# Reviewing a minibinder for an Lrp/AsnC ligand binding domain

A phenylalanine projects from a helix in the middle of this site, offering a broad hydrophobic surface beside a strand whose backbone is available for pairing. The target is an Lrp/AsnC ligand binding domain-containing protein from Micrococcaceae, and the design is a minibinder of 83 residues.

Target sequence: MTRLENEVLDNPDRRIPPAALGYGLLSFIELHVDQRYLEEITAKLATIPEVLEAHGLTGNADILVRVAAKDAEQLFRVHGQLLHIDGVNRADSALSMAQLVPYRTTALLRHSLQTSSQ

Starting binder sequence: SVEFLREIAKENGYKIEVIPDPETGFPAYIHVEGDGWSIELRARGNYYSLKLRAEDLDPDDIPTMKIFVEHFKILRELEKAAQ

Backbone model:
């Protein structure tokens, strides 16, 4: 438990919701990219503070980016920043209308502990 | 008003489509198309959805794009008050 607690339960990035920082709009942005630029795009994404996370996809879009913004104007400006990254050809976003199930791992942890105790 | 949104789109050379709610007459859907980008605003019960598609986004368009979002939100609140 100590090792698991230190590795998963003490990550402050998982404890602070963006709304607590004044970032009340959450959006998912799908990037269509030139795969030859993937390393450069990844490095640039990591420099943008509004980018909460990004995932490489095997589906219709190449990268899914989660963005927090204070308002629609900031969201549009972040969108423009993403488009200026070399190799990004298109960015499509959808605003999160509501957080139906919050990010959480406690249910998974409880489930894992139940199956391990058998 | 809807006419305000149509005037703003015309002044900037954007294309706009508005589909009213047949029961209330208030906009249920707005689509705005600029140069290299489009916005879709759609009523979703007590809230709304916003989608942006862009292959190019001139920063000079952003203040106007914000007006469409803000005005749609105002129209949504007026519709709620009228019901």
């Amino acid at each position: 438990m100590t090792r698991l607690e230190n590795e998963v339960l003490d990550n402050p990035d998982r404890r602070i919701p963006p709304a607590a920082l004044g970032y009340g709009l959450l959006s998912f942005i799908e990037l269509h990219v030139d795969q030859r630029y993937l390393e450069e795009i990844t490095a640039k994404l990591a420099t943008i503070p509004e980018v909460l996370e990004a995932h490489g996809l095997t589906g219709n879009a190449d990268i899914l980016v989660r963005v927090a913004a204070k308002d629609a104007e900031q969201l549009f400006r972040v969108h423009g920043q993403l488009l200026h990254i070399d190799g990004v050809n298109r960015a499509d976003s959808a605003l999160s209308m509501a957080q139906l199930v919050p990010y959480r791992t406690t249910a998974l942890l409880r489930h894992s502990l139940q199956t391990s105790s058998q | 008003s809807v006419e305000f949104l149509r005037e703003i789109a015309k002044e900037n050379g954007y294309k706009i489509e508005v589909i009213p709610d047949p029961e209330t007459g208030f906009p249920a859907y707005i689509h705005v198309e600029g140069d290299g980008w489009s916005i879709e605003l759609r009523a979703r019960g007590n809230y709304y959805s916003l989608k942006l598609r862009a292959e190019d986004l001139d920063p000079d368009d952003i203040p106007t794009m914000k007006i469409f979002v803000e005005h749609f939100k105002i129209l949504r609140e007026l519709e709620k008050a009228a019901q």

All structures here are modelled, and every effect on binding comes from calculation rather than measurement.

At the start, the binder's fourth strand lies along the target's strand, with binder Leu50, Leu52 and Ala54 making backbone hydrogen bonds to target Leu95, Ser93 and Ala91, respectively. The binder's second helix rests against the target helix that carries the phenylalanine, Phe76. Each step makes one edit to the template, meaning the best design up to that point.

## 1. M65K

Met65, in the binder's second helix, lies against target Phe76. With lysine in its place, predicted affinity rises, and the edit enters the template.

Lys65 still touches Phe76, but the surrounding contacts shift. Binder Leu57 now reaches Phe76 and makes a backbone hydrogen bond to target His84, while binder Pro59 meets target Gly80. Binder Leu50 and Ile62 leave Phe76, and binder Tyr48 leaves target Leu95. Lysine may keep its hydrocarbon stem on the ring while its charged tip favors solvent, letting the nearby binder loop settle closer to the target.

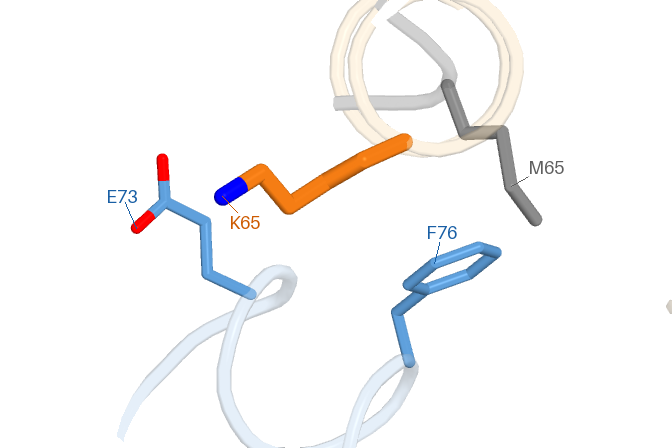
The M65K edit, with the old side chain in gray, the new one in orange, and target Glu73 and Phe76 in blue. These views use one predicted model apiece and draw its polar contacts as dashes; the description keeps to bonds found in a majority of the models.

## 2. K80E

Binder Lys80 sits near the end of the second helix and has no lasting contact with the target. Reversing its charge leaves predicted affinity about the same, so the template keeps lysine. Glu80 also makes no steady contact, which probably explains the indifference.

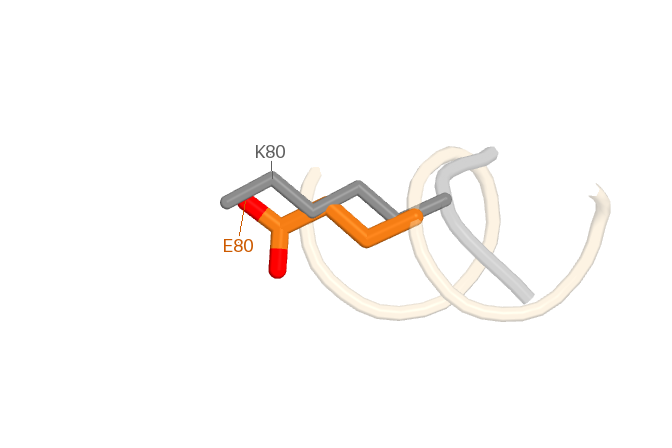
The K80E edit, with no target residue near enough to be drawn.

## 3. E55W

Glu55, in the loop after the binder's fourth strand, rests on target Arg90. Tryptophan here is expected neither to enhance nor to reduce affinity appreciably, and it is not kept. Trp55 lies against the same arginine and finds no other partner, so its larger surface appears to go unused.

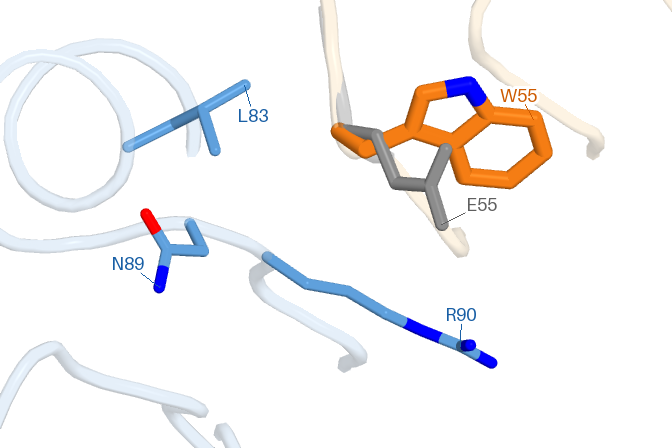
The E55W edit beside target Leu83, Asn89 and Arg90.

## 4. F72W

This step enlarges binder Phe72, a second-helix residue that touches target Leu25, Ala72 and Leu95. Predicted affinity holds roughly level, and the template stands.

Trp72 keeps Leu25 and Ala72 but loses Leu95, while binder Val69 gains contact with target Ala72. The bigger ring seems to redistribute the packing without improving it.

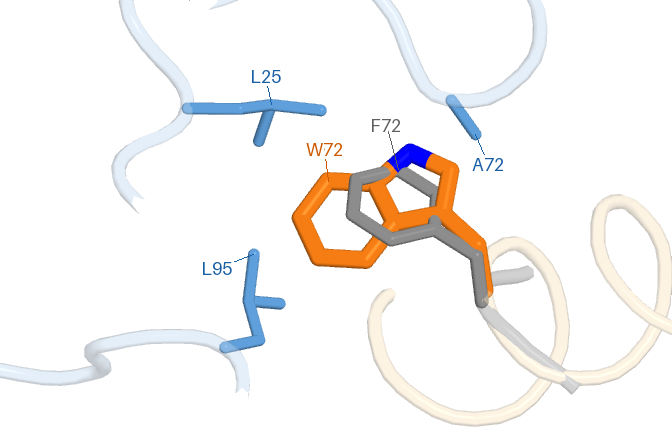
The F72W edit with target Leu25, Ala72 and Leu95.

## 5. V69I

Binder Val69, also in the second helix, only grazes target Ala72 and Glu73. The isoleucine variant is expected to be about as strong a binder as the template and is set aside.

Ile69 rests against Glu73, and binder Lys65 now touches that glutamate and forms a salt bridge with it. Such a pairing may gain little because both charges must give up favorable contact with water.

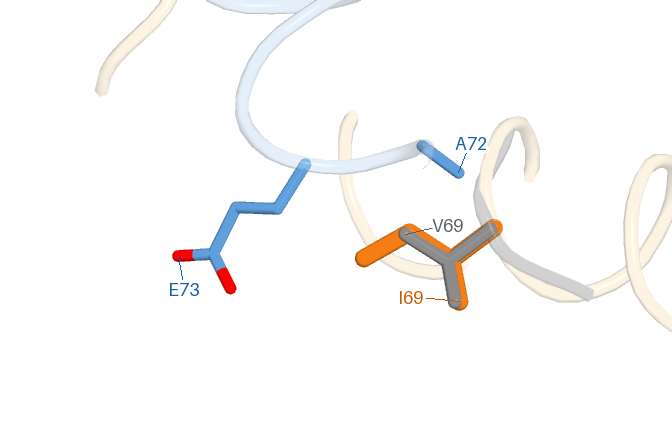
The V69I edit near target Ala72 and Glu73.

## 6. F72V

Valine replaces binder Phe72, removing the ring that spans target Leu25, Ala72 and Leu95. There is little change in predicted affinity, and phenylalanine stays.

Val72 reaches only target Ala72. Binder Val69 also closes on that alanine, and binder Tyr47 loses target Met97. Since larger and smaller residues fare alike, this position appears tolerant of hydrophobic side chains of quite different sizes.

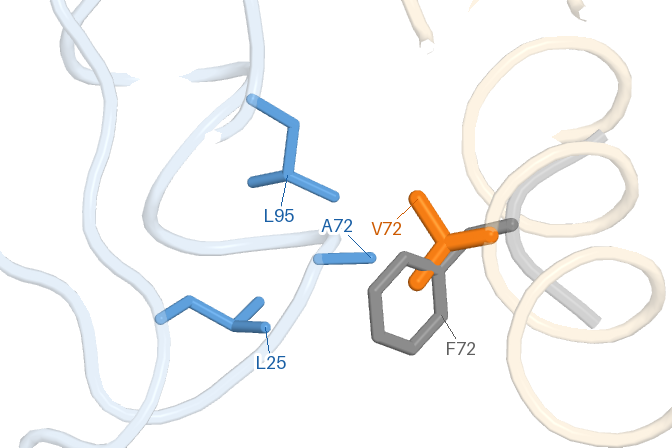
The F72V edit facing target Leu25, Ala72 and Leu95.

## 7. L52W

Leu52, on the binder's fourth strand, pairs with the backbone of target Ser93 and sets its side chain against target Phe76 and His79. With tryptophan, predicted affinity is essentially unchanged, and the edit is not carried forward.

Trp52 preserves those contacts and adds a hydrogen bond to Ser93. Binder Leu57 gains packing against target His79 and Leu83 but loses its bond to His84. Binder Pro59 leaves target Gly80, while binder Val69 meets target Ala72. The gains and losses plausibly cancel.

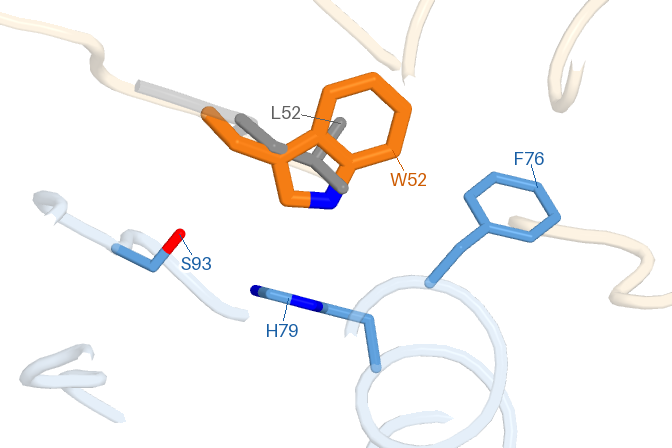
The L52W edit among target Phe76, His79 and Ser93.

## 8. A54I

Ala54 ends the binder's fourth strand and engages the target through a backbone hydrogen bond with Ala91. Substituting isoleucine is expected to reduce affinity, so the template retains alanine.

Ile54 keeps the backbone bond and reaches target His79 and Leu83. However, binder Leu52 comes away from target Phe76 and His79 and leans on Ser93, binder Arg53 moves its packing from target Asp92 to Arg90, and binder Leu57 meets His79. The branched side chain probably crowds this corner, gaining its own contacts at the expense of Leu52.

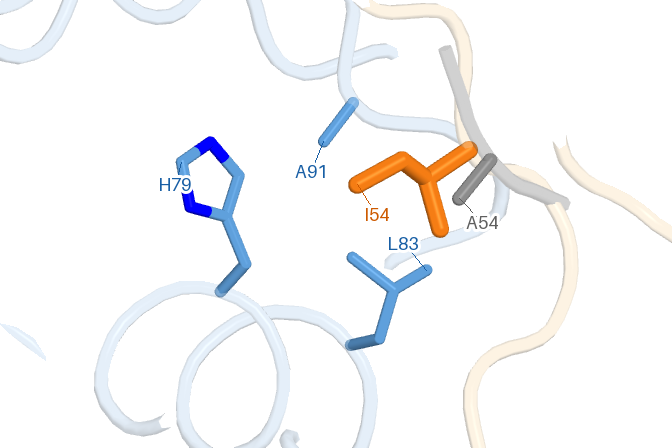
The A54I edit with target His79, Leu83 and Ala91.

## 9. R53I

Arg53, on the binder's fourth strand, lies against target Asp92 and forms a salt bridge with it, but it is also near the positive charge of target Arg90. Predicted affinity hardly moves with isoleucine, and the template is unchanged. Ile53 still touches Asp92, and removing the charge may cancel an attraction and a repulsion of similar weight.

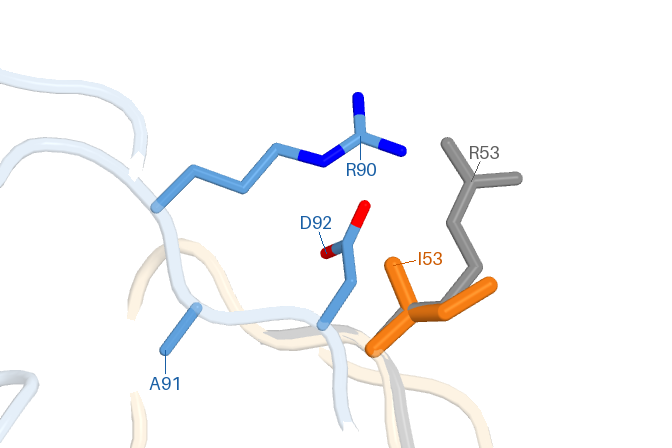
The R53I edit across from target Arg90, Ala91 and Asp92.

## 10. K65R

Binder Lys65, which lies on target Phe76, becomes arginine. The result is expected to be neither a stronger nor a weaker binder, so lysine remains. Arg65 makes the same contact. The two residues share a long stem and a positive tip, which may be what distinguishes them from the original methionine.

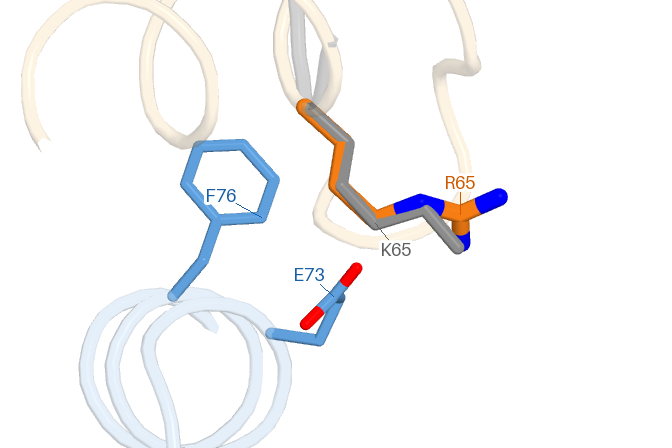
The K65R edit beside target Glu73 and Phe76.

## 11. F68M

Phe68 extends from the binder's second helix onto target Ala72, Leu75 and Phe76. Predicted affinity falls when methionine replaces it, and the edit is dropped.

Met68 holds only Phe76. Binder Phe72 picks up Leu75, evidently without making up the difference. A broad, rigid ring probably covers this hydrophobic face of the target helix better than a narrow, flexible chain.

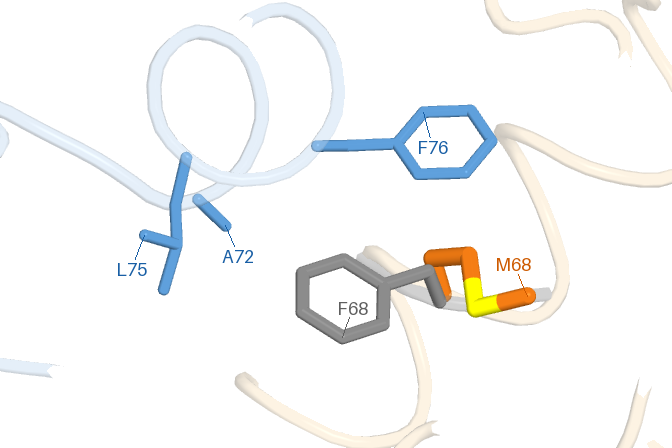
The F68M edit against target Ala72, Leu75 and Phe76.

## 12. P20E

Pro20 belongs to the binder's first strand and has no persistent partner on the target. Glutamate gives much the same predicted affinity and is not adopted. Glu20 finds no partner either, as expected for a position away from the interface.

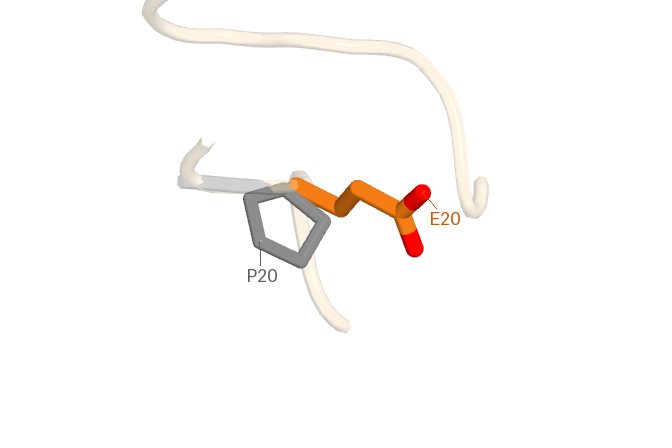
The P20E edit, with no target residue within drawing distance.

## 13. R53E

This edit reverses the charge of binder Arg53, which pairs with target Asp92 and sits close to target Arg90. Predicted affinity neither rises nor falls appreciably, and the template keeps arginine.

Glu53 forms a salt bridge with Arg90 but rests against the like-charged Asp92. The target presents opposite charges side by side, so either sign probably brings both a benefit and a cost. That reading also fits the neutral result with isoleucine.

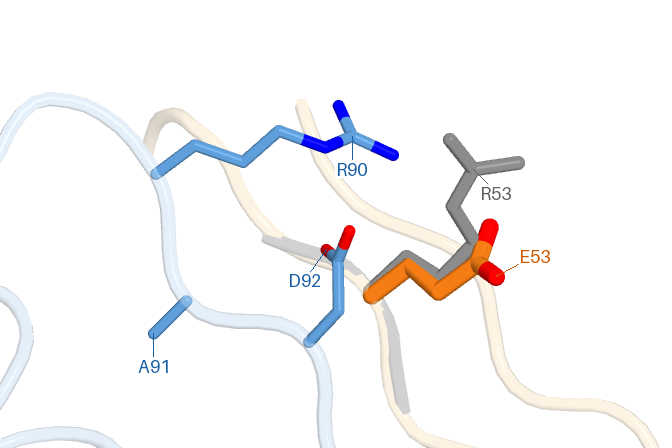
The R53E edit with target Arg90, Ala91 and Asp92.

## 14. A54P

Proline replaces binder Ala54, whose backbone bonds to target Ala91. Predicted affinity decreases sharply, and the edit is discarded.

The binder cannot be placed reliably on the target, so there are no new contacts to describe. Proline lacks an amide hydrogen and restricts the backbone, which likely disrupts the strand pairing here.

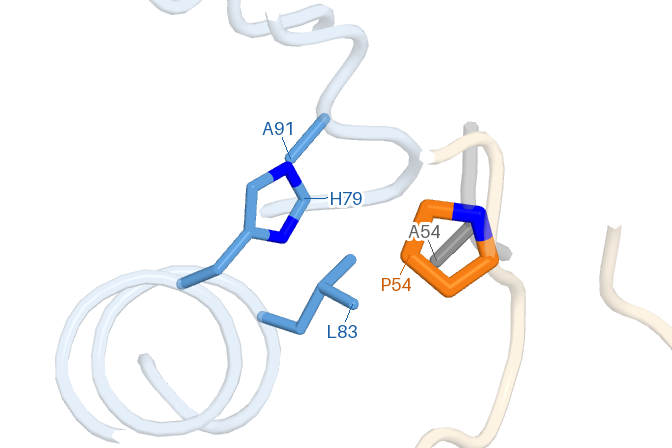
The A54P edit, drawn with target His79, Leu83 and Ala91.

## 15. A54S

Serine adds a hydroxyl group to binder Ala54, the backbone partner of target Ala91. This design is expected to be a stronger binder and becomes the template, with Lys65 retained.

Ser54 preserves the backbone pairing, and its side chain forms hydrogen bonds to target His79 and the backbone of Ala91. Elsewhere, binder Val69 gains target Ala72 and binder Tyr47 loses target Met97. Serine seems small enough to avoid the crowding inferred for isoleucine, while satisfying polar groups that alanine cannot.

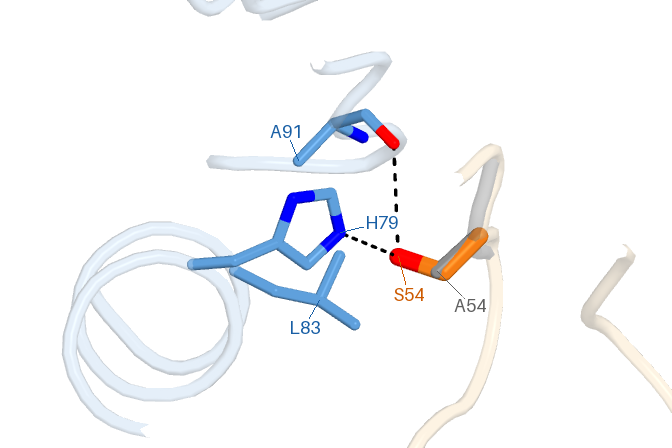
The A54S edit beside target His79, Leu83 and Ala91.

## 16. F68Y

Binder Phe68, lying across target Ala72, Leu75 and Phe76, becomes tyrosine. Predicted affinity stays close to that of the template, which keeps phenylalanine.

Tyr68 holds Ala72 and Phe76 but not Leu75, and binder Tyr47 regains target Met97. Both tyrosine and methionine lose Leu75, yet only methionine fares worse, suggesting that the aromatic ring matters more than that particular contact.

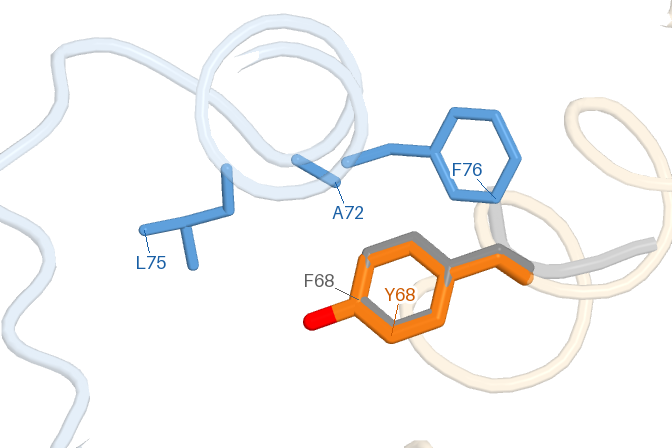
The F68Y edit with target Ala72, Leu75 and Phe76.

## The resulting design

The best design carries M65K and A54S and is expected to be a much stronger binder than the starting sequence. Its interface is modelled with confidence.

Final binder sequence: SVEFLREIAKENGYKIEVIPDPETGFPAYIHVEGDGWSIELRARGNYYSLKLRSEDLDPDDIPTKKIFVEHFKILRELEKAAQ

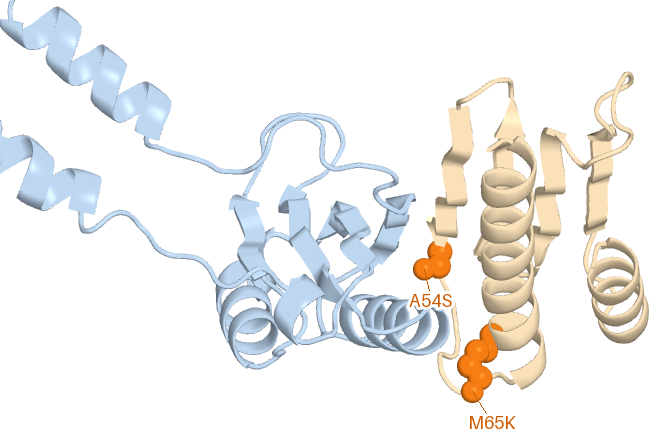
The whole final complex, with the target in pale blue, the binder in pale orange, and the edited side chains Lys65 and Ser54 as orange spheres.

## What this target wants from a binder

The predictions favor a binder strand paired with target Ala91, Ser93 and Leu95, together with good coverage of target Phe76. In the final design, binder Leu52, Leu57, Thr64, Lys65 and Phe68 surround that ring, and the loop bearing Leu57 and Pro59 reaches target His84.

Binder position 54 is the most sensitive of those tested and does best with a small hydrogen-bonding residue, serine, that reaches target His79. Position 68 favors an aromatic ring, and position 65 favors a long, positively charged side chain over methionine.

Extra bulk at binder positions 52, 55, 69 and 72 brings no predicted gain, nor does changing the charge at 53 or at the remote positions 20 and 80. The edits to avoid are methionine in place of the ring at 68, a bulky branched residue at 54 and, above all, proline at that end of the paired strand.